# Tuning a nanobody against an antibiotic biosynthesis monooxygenase

The starting design is a 114-residue nanobody that rests its three binding loops (CDRs) and part of its framework on an antibiotic biosynthesis monooxygenase from Pseudomonadota. All structures and effects described here come from computational prediction, not from measurement.

Target sequence: MVIEITNYYALPGQFEAVLAQREHASQVRAELGLPAGRIFRKLEGAGPDVRWECYFENRAAYEADLARRNNSAEFRAARECMHTLLERFERHLQTEADTSRIVADPLRNC

Starting nanobody: DVQLQESGGGLVQAGGSLRLSCAASGSIDDFAIVGWWRQAPGKEREFVARIAYGGNIYLADSVKGRFTISIDSAENTLALQMNRLKPEDTAVYYCFANEDDEYWGQGTQVTVSS

Folding the sequences together gives this model.
Amino acid sequence: MVIEITNYYALPGQFEAVLAQREHASQVRAELGLPAGRIFRKLEGAGPDVRWECYFENRAAYEADLARRNNSAEFRAARECMHTLLERFERHLQTEADTSRIVADPLRNC
Amino acid sequence: DVQLQESGGGLVQAGGSLRLSCAASGSIDDFAIVGWWRQAPGKEREFVARIAYGGNIYLADSVKGRFTISIDSAENTLALQMNRLKPEDTAVYYCFANEDDEYWGQGTQVTVSS
Repeated sequence: MVIEITNYYALPGQFEAVLAQREHASQVRAELGLPAGRIFRKLEGAGPDVRWECYFENRAAYEADLARRNNSAEFRAARECMHTLLERFERHLQTEADTSRIVADPLRNC
Repeated sequence: DVQLQESGGGLVQAGGSLRLSCAASGSIDDFAIVGWWRQAPGKEREFVARIAYGGNIYLADSVKGRFTISIDSAENTLALQMNRLKPEDTAVYYCFANEDDEYWGQGTQVTVSS
């Protein structure tokens, strides 16, 4: 299981535009036959204004998705438009941790 | 792996000007976003200005009309021209470049005396 995460930090007054542009990018993904992913908006606290997450069965599925989106002029245009709305962004790739062999003693570490 | 190096900071009287420069080890034209942030003592890092794809420029309201951001593609540098400086502009200024990862310079001190 692999997760791709994109965190968006909007320019002042651009929160709704970032959210709309992320929805457009997810629509372009669906047109390419790719998973749309999930979109989250900030509820409270520090962190991104908008977050997008997408799960892949494995690294190979992620790499195939990446190759397909990168060969799409429509997706590249959507991504370039998004960048005009942002102060910065973060992109992360993570795998599900295997915790079945981890022995924790929370009382010892606290 | 990208390295950013700021230069041009210093001490200046209020109303004066400074020009900051940022040299990049990779092509500065390849980043989705390049820009400047600043941090005053005891405060969080604050957005100043950035350039996005296609030369799209945005400046924070506090610096509009006083600061100008530019790229020199031939020298592979990002510049921040700071005019009509105020004591409130005193901070460490950081060069910033964004693609999949964030890259930050070590910072350059700007001090505006009243």

Residues are numbered sequentially along each chain, not by an antibody scheme. The nanobody covers the end of a target helix (His83 to Leu85), the connecting Leu86, and the strand that follows (Glu87 to Arg91). CDR1 sits on the target's His83, Leu86 and Phe89, while CDR2 reaches the helix and a separate loop bearing Leu11 and Pro12. CDR3 runs along the strand, and the binder's framework residues Trp37 and Phe47 lie against the target's Arg88, Glu87 and Leu11.

Each design is compared with the template, meaning the best design so far. Mutations are always in the nanobody.

## The helix end and Phe89

The binder's Ala32, in CDR1, nestles against the target's His83 and Phe89. Judge the Ala32 to Ser design: does predicted binding drop?

Yes, it drops sharply, and the nanobody no longer has a reliable placement. Serine adds only a hydroxyl, but that group may be costly to bury against rings without a hydrogen-bond partner. The template keeps Ala32.

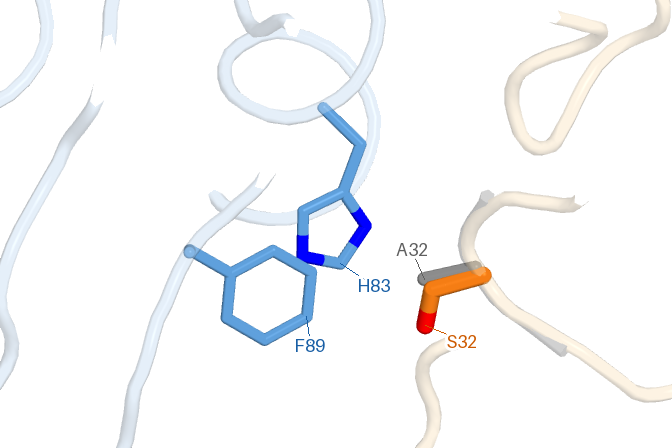
Ala32 to Ser is overlaid on the template's pose near His83 and Phe89, with the old side chain gray, the new one orange and target residues blue. Only one of the repeated predictions is pictured each time, with dashes for its possible hydrogen bonds; the discussion ignores those that don't recur across predictions.

In CDR2, Arg50 hydrogen-bonds to the backbone of the target's Thr84 and Leu86. Can you tell whether Arg50 to Lys makes a weaker binder in the prediction?

Yes, a far weaker one, with no dependable pose, so Arg50 stays. Lysine keeps the charge but lacks arginine's broad guanidinium group, which can bridge several backbone carbonyls at a helix end. Charge alone seems insufficient here.

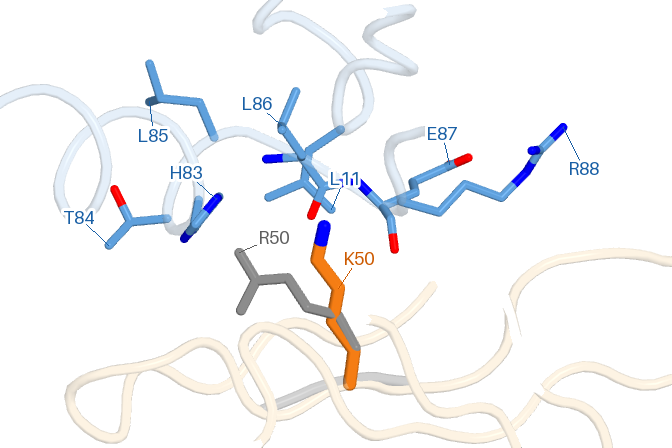
Arg50 to Lys is overlaid on the template's pose beside the target's Leu11 and His83 through Arg88.

Tyr53 in CDR2 leans on the target's Glu80, and Glu99 in CDR3 only grazes its Phe89. Would Tyr53 to Phe, together with Glu99 to Asp, disrupt binding?

No, the pair enhances predicted binding, and this design becomes the template. Phe53 and Asp99 touch what their predecessors did, while the binder's Trp37 gains contact with the target's Glu87. The tyrosine hydroxyl appears dispensable, but neither mutation can be credited separately.

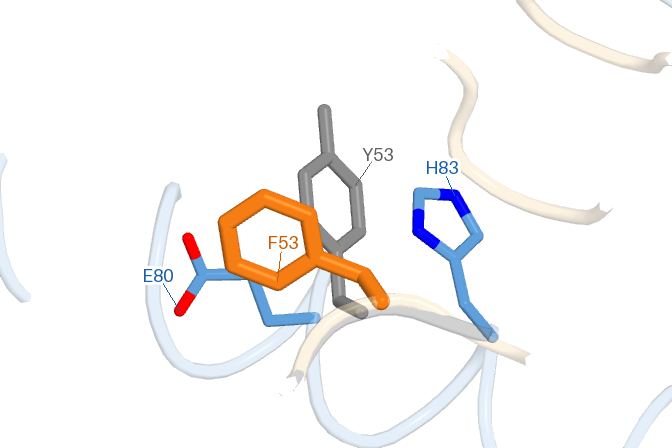
Tyr53 to Phe is shown with the target's Glu80 and His83.

In CDR2, Ala52 brushes the target's His83 and Thr84, and Asn56 rests on Thr84. Judge the design combining Ala52 to Arg with Asn56 to Ser: does predicted binding drop?

Yes, steeply, and both are discarded. Arg52 forms a salt bridge with the target's Glu80 and presses on His83 and Thr84, while the binder's Arg50 picks up Leu11 and the His83 backbone. However, Ser56 makes no lasting contact and Phe53 leaves Glu80. Crowding by the arginine, the shortening at 56, or both could be responsible.

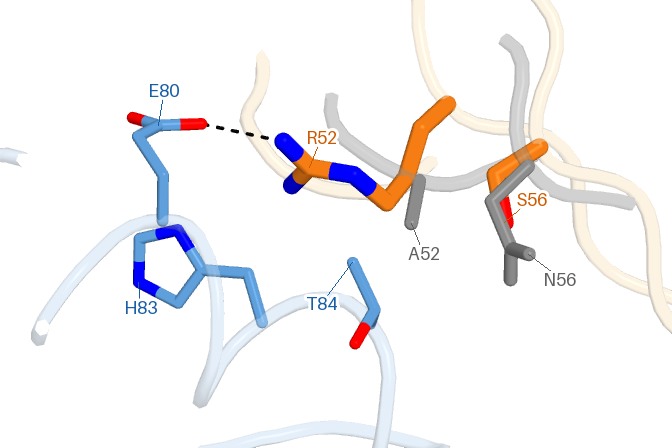
Ala52 to Arg and Asn56 to Ser are shown with the target's Glu80, His83 and Thr84.

Ala52 lies just within reach of the target's helix, as Asp99 does of its Phe89. Might Ala52 to Gly plus Asp99 to Gly weaken the binder?

Yes, it is predicted to be much weaker, and the template stands. Gly52 loses touch with the target, while Gly99 still skims Phe89. The binder's Arg50 trades its bond to Thr84 for one to His83 and gains contact with Leu11, and its Asp100 loses its backbone bond and packing with the target's Arg91. The glycines may loosen both loops, though their effects cannot be separated.

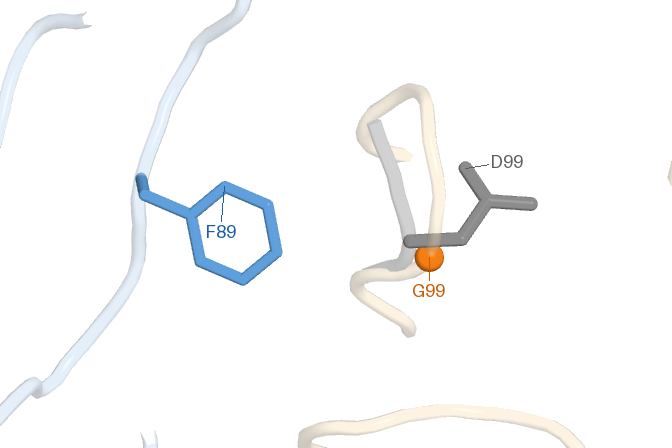
Asp99 to Gly is shown beside the target's Phe89.

Ile33 in CDR1 lies against the target's Leu86 and Phe89. Would Ile33 to Glu disrupt binding?

Yes, predicted binding is severely disrupted and no trustworthy pose emerges. A carboxylate pressed against these hydrophobic side chains would probably give up its water for little return. Ile33 is retained.

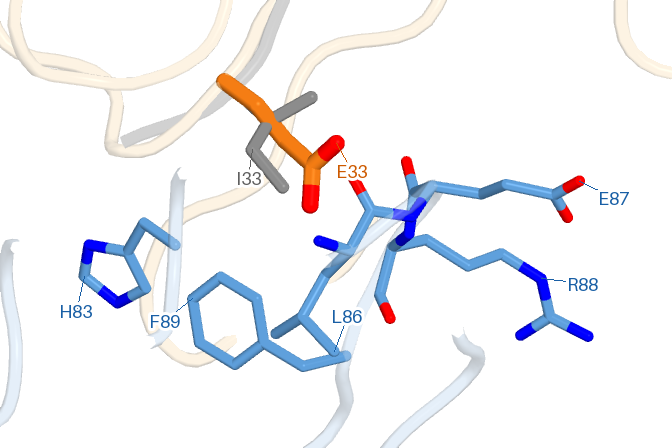
Ile33 to Glu is overlaid on the template's pose near the target's His83 and Leu86 through Phe89.

Arg50 still holds the target's backbone at Thr84 and Leu86. Judge the Arg50 to Ala design: does modelled binding drop?

Yes, heavily, leaving the placement uncertain, and the mutation is set aside. Alanine's methyl can neither reach that backbone nor donate hydrogen bonds, which supports the idea that arginine acts as an anchor.

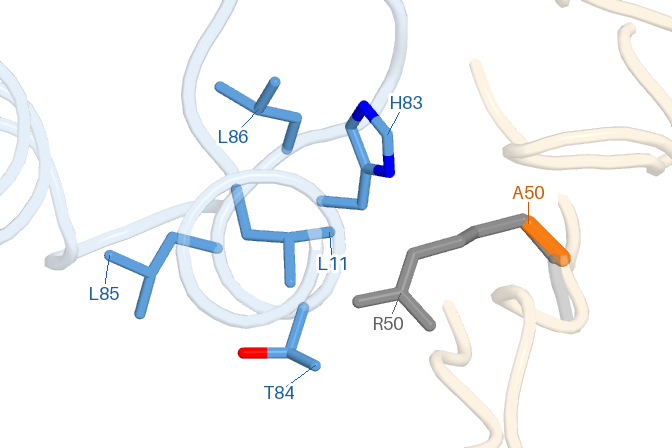
Arg50 to Ala is overlaid on the template's pose near the target's Leu11 and His83 through Leu86.

## Along the strand and beside His83

Asp99 in CDR3 has only a glancing contact with the target's Phe89. Do you expect Asp99 to Val to make a weaker binder?

It does in the prediction, by a wide margin, and no convincing pose remains. So faint a contact does not explain the loss. Perhaps the loop's shape depends on a polar residue here, since glutamate and aspartate are both accommodated. Asp99 stays.

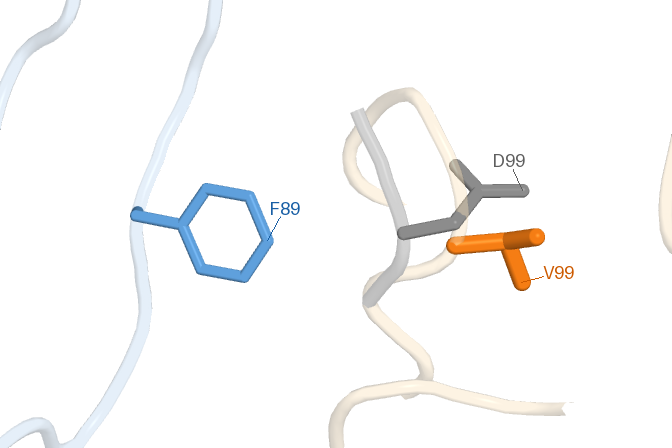
Asp99 to Val is overlaid on the template's pose beside the target's Phe89.

Next door, Asp100 meets the target's Arg91 through a salt bridge, packing and a backbone-to-backbone hydrogen bond. Would Asp100 to Gly disrupt binding?

No, it enhances predicted binding, and Gly100 enters the template. Only the backbone bond remains. An exposed salt bridge often contributes little, and glycine may let the loop adopt a more comfortable shape against the strand.

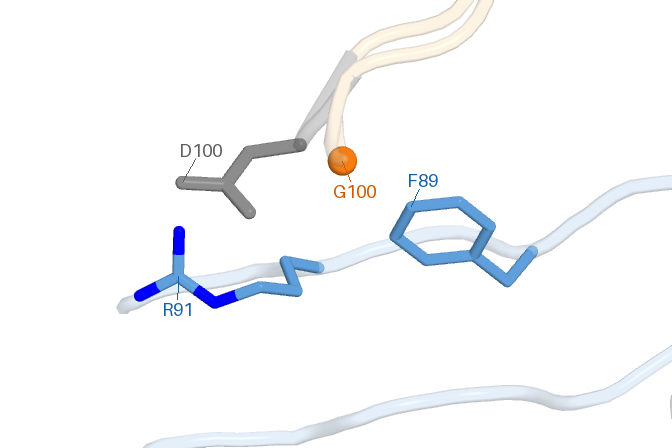
Asp100 to Gly is shown with the target's Phe89 and Arg91.

Back in CDR2, Ala52 just reaches the target's His83 and Thr84. Judge the Ala52 to Thr design: does predicted binding drop?

No, it climbs, and this design is the new template. Thr52 settles against His83, although the binder's Phe53 loses contact with the target's Glu80. A modestly larger side chain probably fills spare room beside the helix.

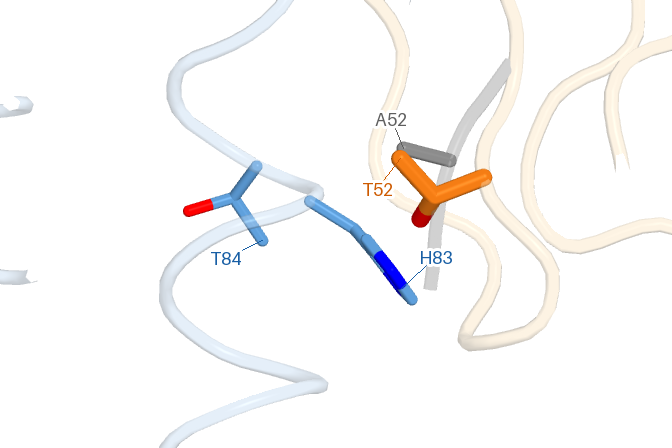
Ala52 to Thr is shown with the target's His83 and Thr84.

Gly100 touches the target's Arg91 only through their backbone hydrogen bond. With Thr52 now in place, does Gly100 to Asp make a weaker binder?

Yes, the predicted binding is weaker, so glycine stays. The salt bridge and packing with Arg91 return, and the backbone bond persists. Glycine thus wins with either alanine or threonine at 52, suggesting that backbone freedom outweighs this charge pair.

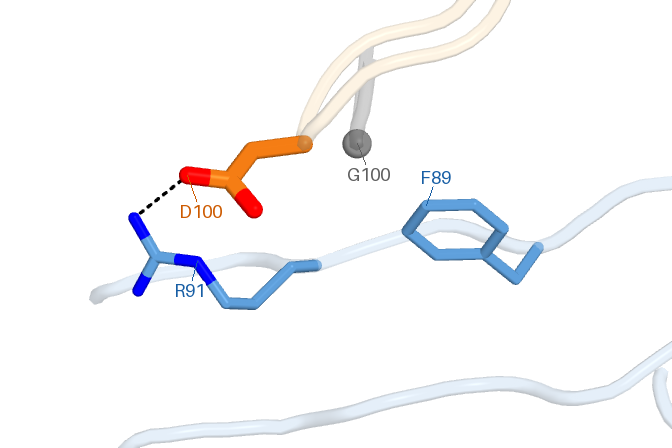
Gly100 to Asp is shown with the target's Phe89 and Arg91.

## From the Leu11 loop across to the strand

In this template too, Arg50 bonds to the backbone of the target's Thr84 and Leu86. Would Arg50 to Phe disrupt binding?

Yes, predicted binding suffers badly, with no credible pose, and arginine is kept. The ring offers bulk and flatness but no hydrogen-bond donors. Taken with lysine and alanine, it points to a need for arginine's particular reach and bonding geometry.

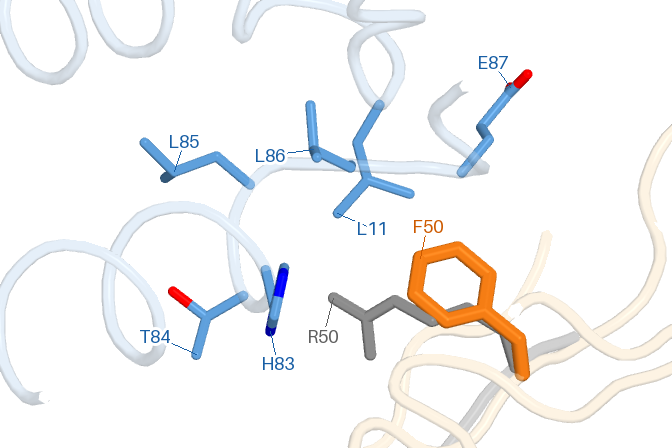
Arg50 to Phe is overlaid on the template's pose near the target's Leu11 and His83 through Glu87.

Asn56 in CDR2 sits against the target's Thr84. Judge the Asn56 to Tyr design: does computed binding drop?

Yes, it drops, and the template is unchanged. Tyr56 still touches Thr84, but the binder's Thr52 comes away from His83. The larger ring may nudge the loop out of its close fit with the helix.

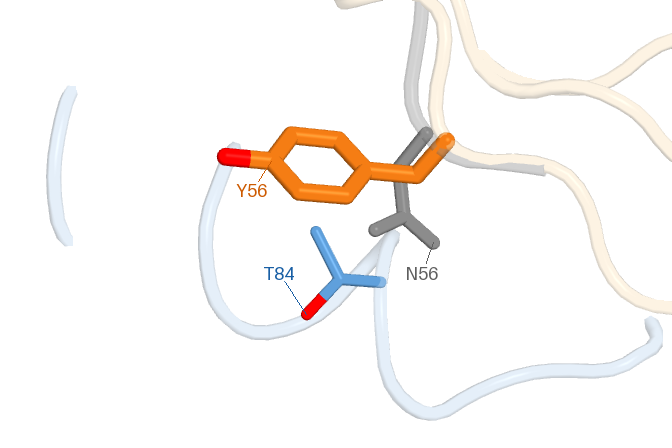
Asn56 to Tyr is shown beside the target's Thr84.

Glu102 in CDR3 lies against the target's Arg88 and Glu90, forming a salt bridge with the former while sitting near the latter's like charge. Could Glu102 to Pro make a weaker binder?

Yes, a much weaker one is predicted, without a settled pose. Proline removes the repulsion, but it also removes the salt bridge and constrains the backbone, and either could explain the loss. Glu102 remains.

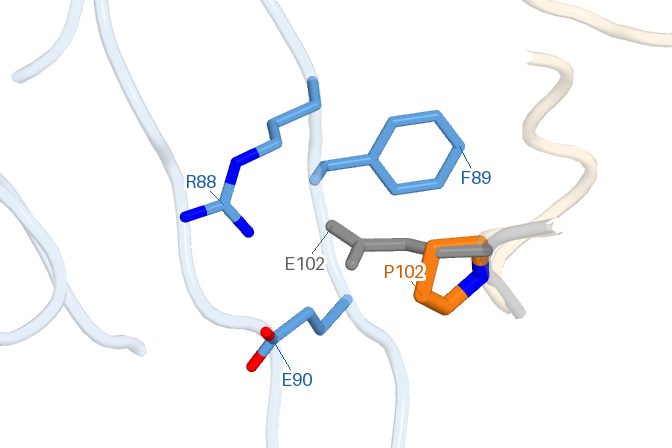
Glu102 to Pro is overlaid on the template's pose near the target's Arg88, Phe89 and Glu90.

Gly100 continues to pair its backbone with that of the target's Arg91. Would Gly100 to Val disrupt binding?

Yes, predicted binding falls a long way, and valine is rejected. Val100 touches Arg91, but the backbone bond disappears and the binder's Glu102 no longer rests on Glu90. Branched valine probably restricts the loop more than aspartate does, which fits the order of glycine, then aspartate, then valine.

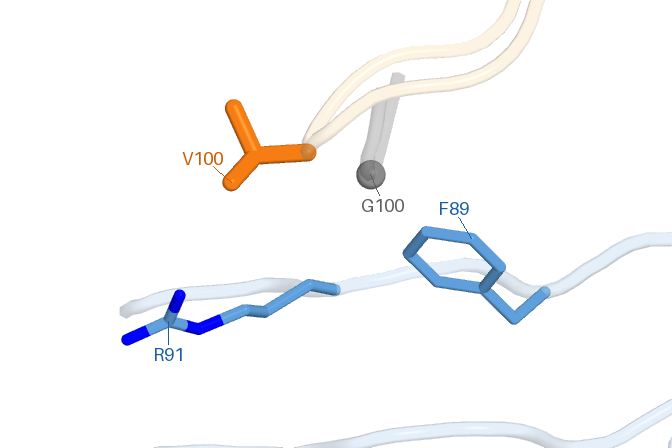
Gly100 to Val is shown with the target's Phe89 and Arg91.

Tyr58 in CDR2 covers the target's Leu11 and Pro12. Judge the Tyr58 to Val design: does predicted binding drop?

Yes, it declines, so Tyr58 is kept. Val58 reaches Leu11 but not Pro12. Aromatic rings stack well on proline, and valine is likely too short to span this patch.

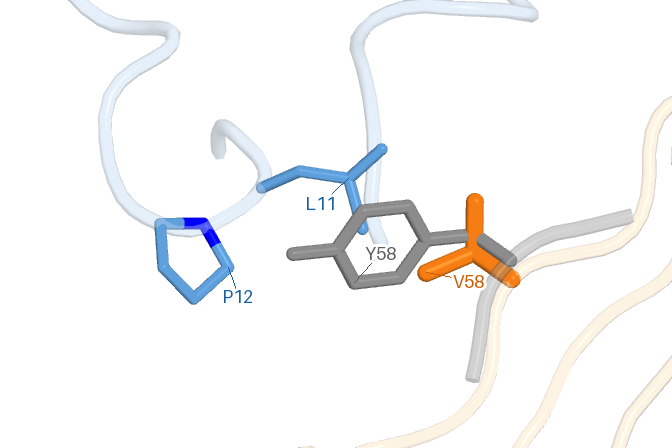
Tyr58 to Val is shown with the target's Leu11 and Pro12.

Gly54 in CDR2 has no consistent contact with the target. Would you expect Gly54 to Phe to weaken the binder?

It is indeed weaker in the prediction and is not carried forward. Phe54 reaches the target's Glu80, but an acidic residue offers a hydrophobic ring little, and the loop's turn may depend on glycine.

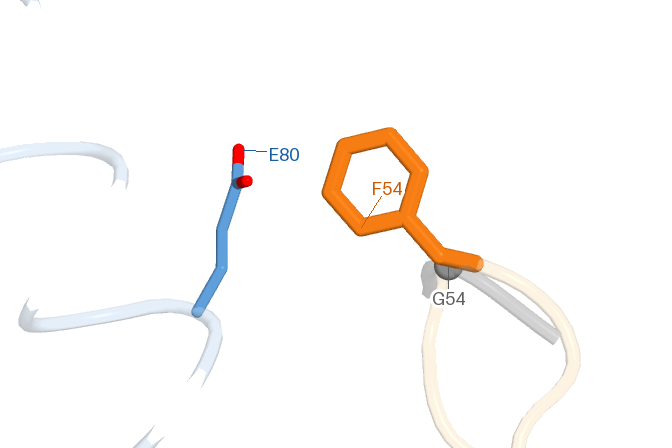
Gly54 to Phe is shown beside the target's Glu80.

Phe96 in CDR3 lies against the target's Arg88. Would Phe96 to Tyr disrupt binding?

No, predicted binding looks undisturbed, and with no clear gain the template keeps Phe96. Tyr96 stays on Arg88 and adds a hydrogen bond to the target's Phe89 backbone, while the binder's Glu102 gains Phe89 and its Trp104 gains Arg88. Meanwhile Ala32 leaves His83, Asn98 leaves Arg88, and Gly100 loses its bond to Arg91. The gains and losses appear to cancel.

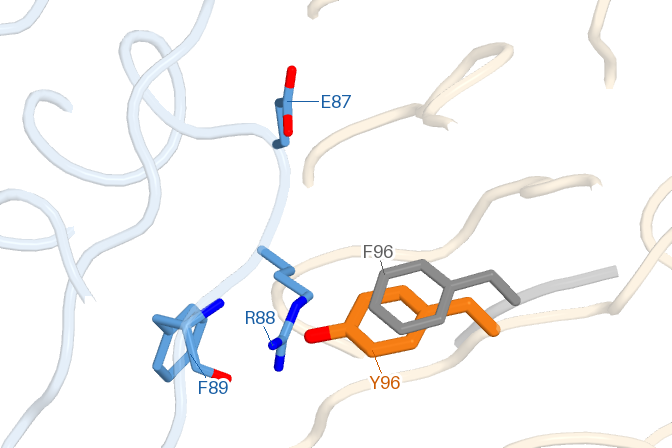
Phe96 to Tyr is shown with the target's Glu87, Arg88 and Phe89.

## The whole interface

The best design carries Ala52 to Thr, Tyr53 to Phe, Glu99 to Asp and Asp100 to Gly. It is predicted to bind far better than the start, and its interface is modelled with confidence.

Final nanobody: DVQLQESGGGLVQAGGSLRLSCAASGSIDDFAIVGWWRQAPGKEREFVARITFGGNIYLADSVKGRFTISIDSAENTLALQMNRLKPEDTAVYYCFANDGDEYWGQGTQVTVSS

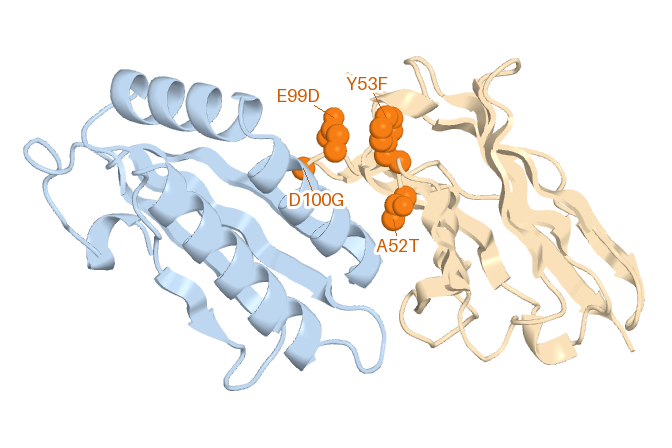
The final complex shows the target in pale blue and the binder in pale orange, with side chains that differ from the start as orange spheres.

At the target's helix end, the predictions favor arginine at binder position 50, bonding to the backbone of Thr84 and Leu86. They also favor threonine at 52 against His83, and asparagine over tyrosine at 56 against Thr84. The target's Phe89 is best met by nonpolar side chains, alanine at 32 and isoleucine at 33, while Leu11 and Pro12 suit an aromatic ring at 58.

Along the strand, the predictions favor phenylalanine or tyrosine at 96 and glutamate at 102 around the target's Arg88, an acidic residue at 99, and glycine at 100 pairing with the Arg91 backbone. The binder's Trp37, Phe47 and Asn98 also contribute contacts, though they are never varied.

The predictions argue against polar groups at 32 and 33, lysine, alanine or phenylalanine at 50, large rings at 54 and 56, valine at 58, 99 or 100, and proline at 102. Around this target, a close fit and well-placed backbone hydrogen bonds appear to count for more than an added salt bridge.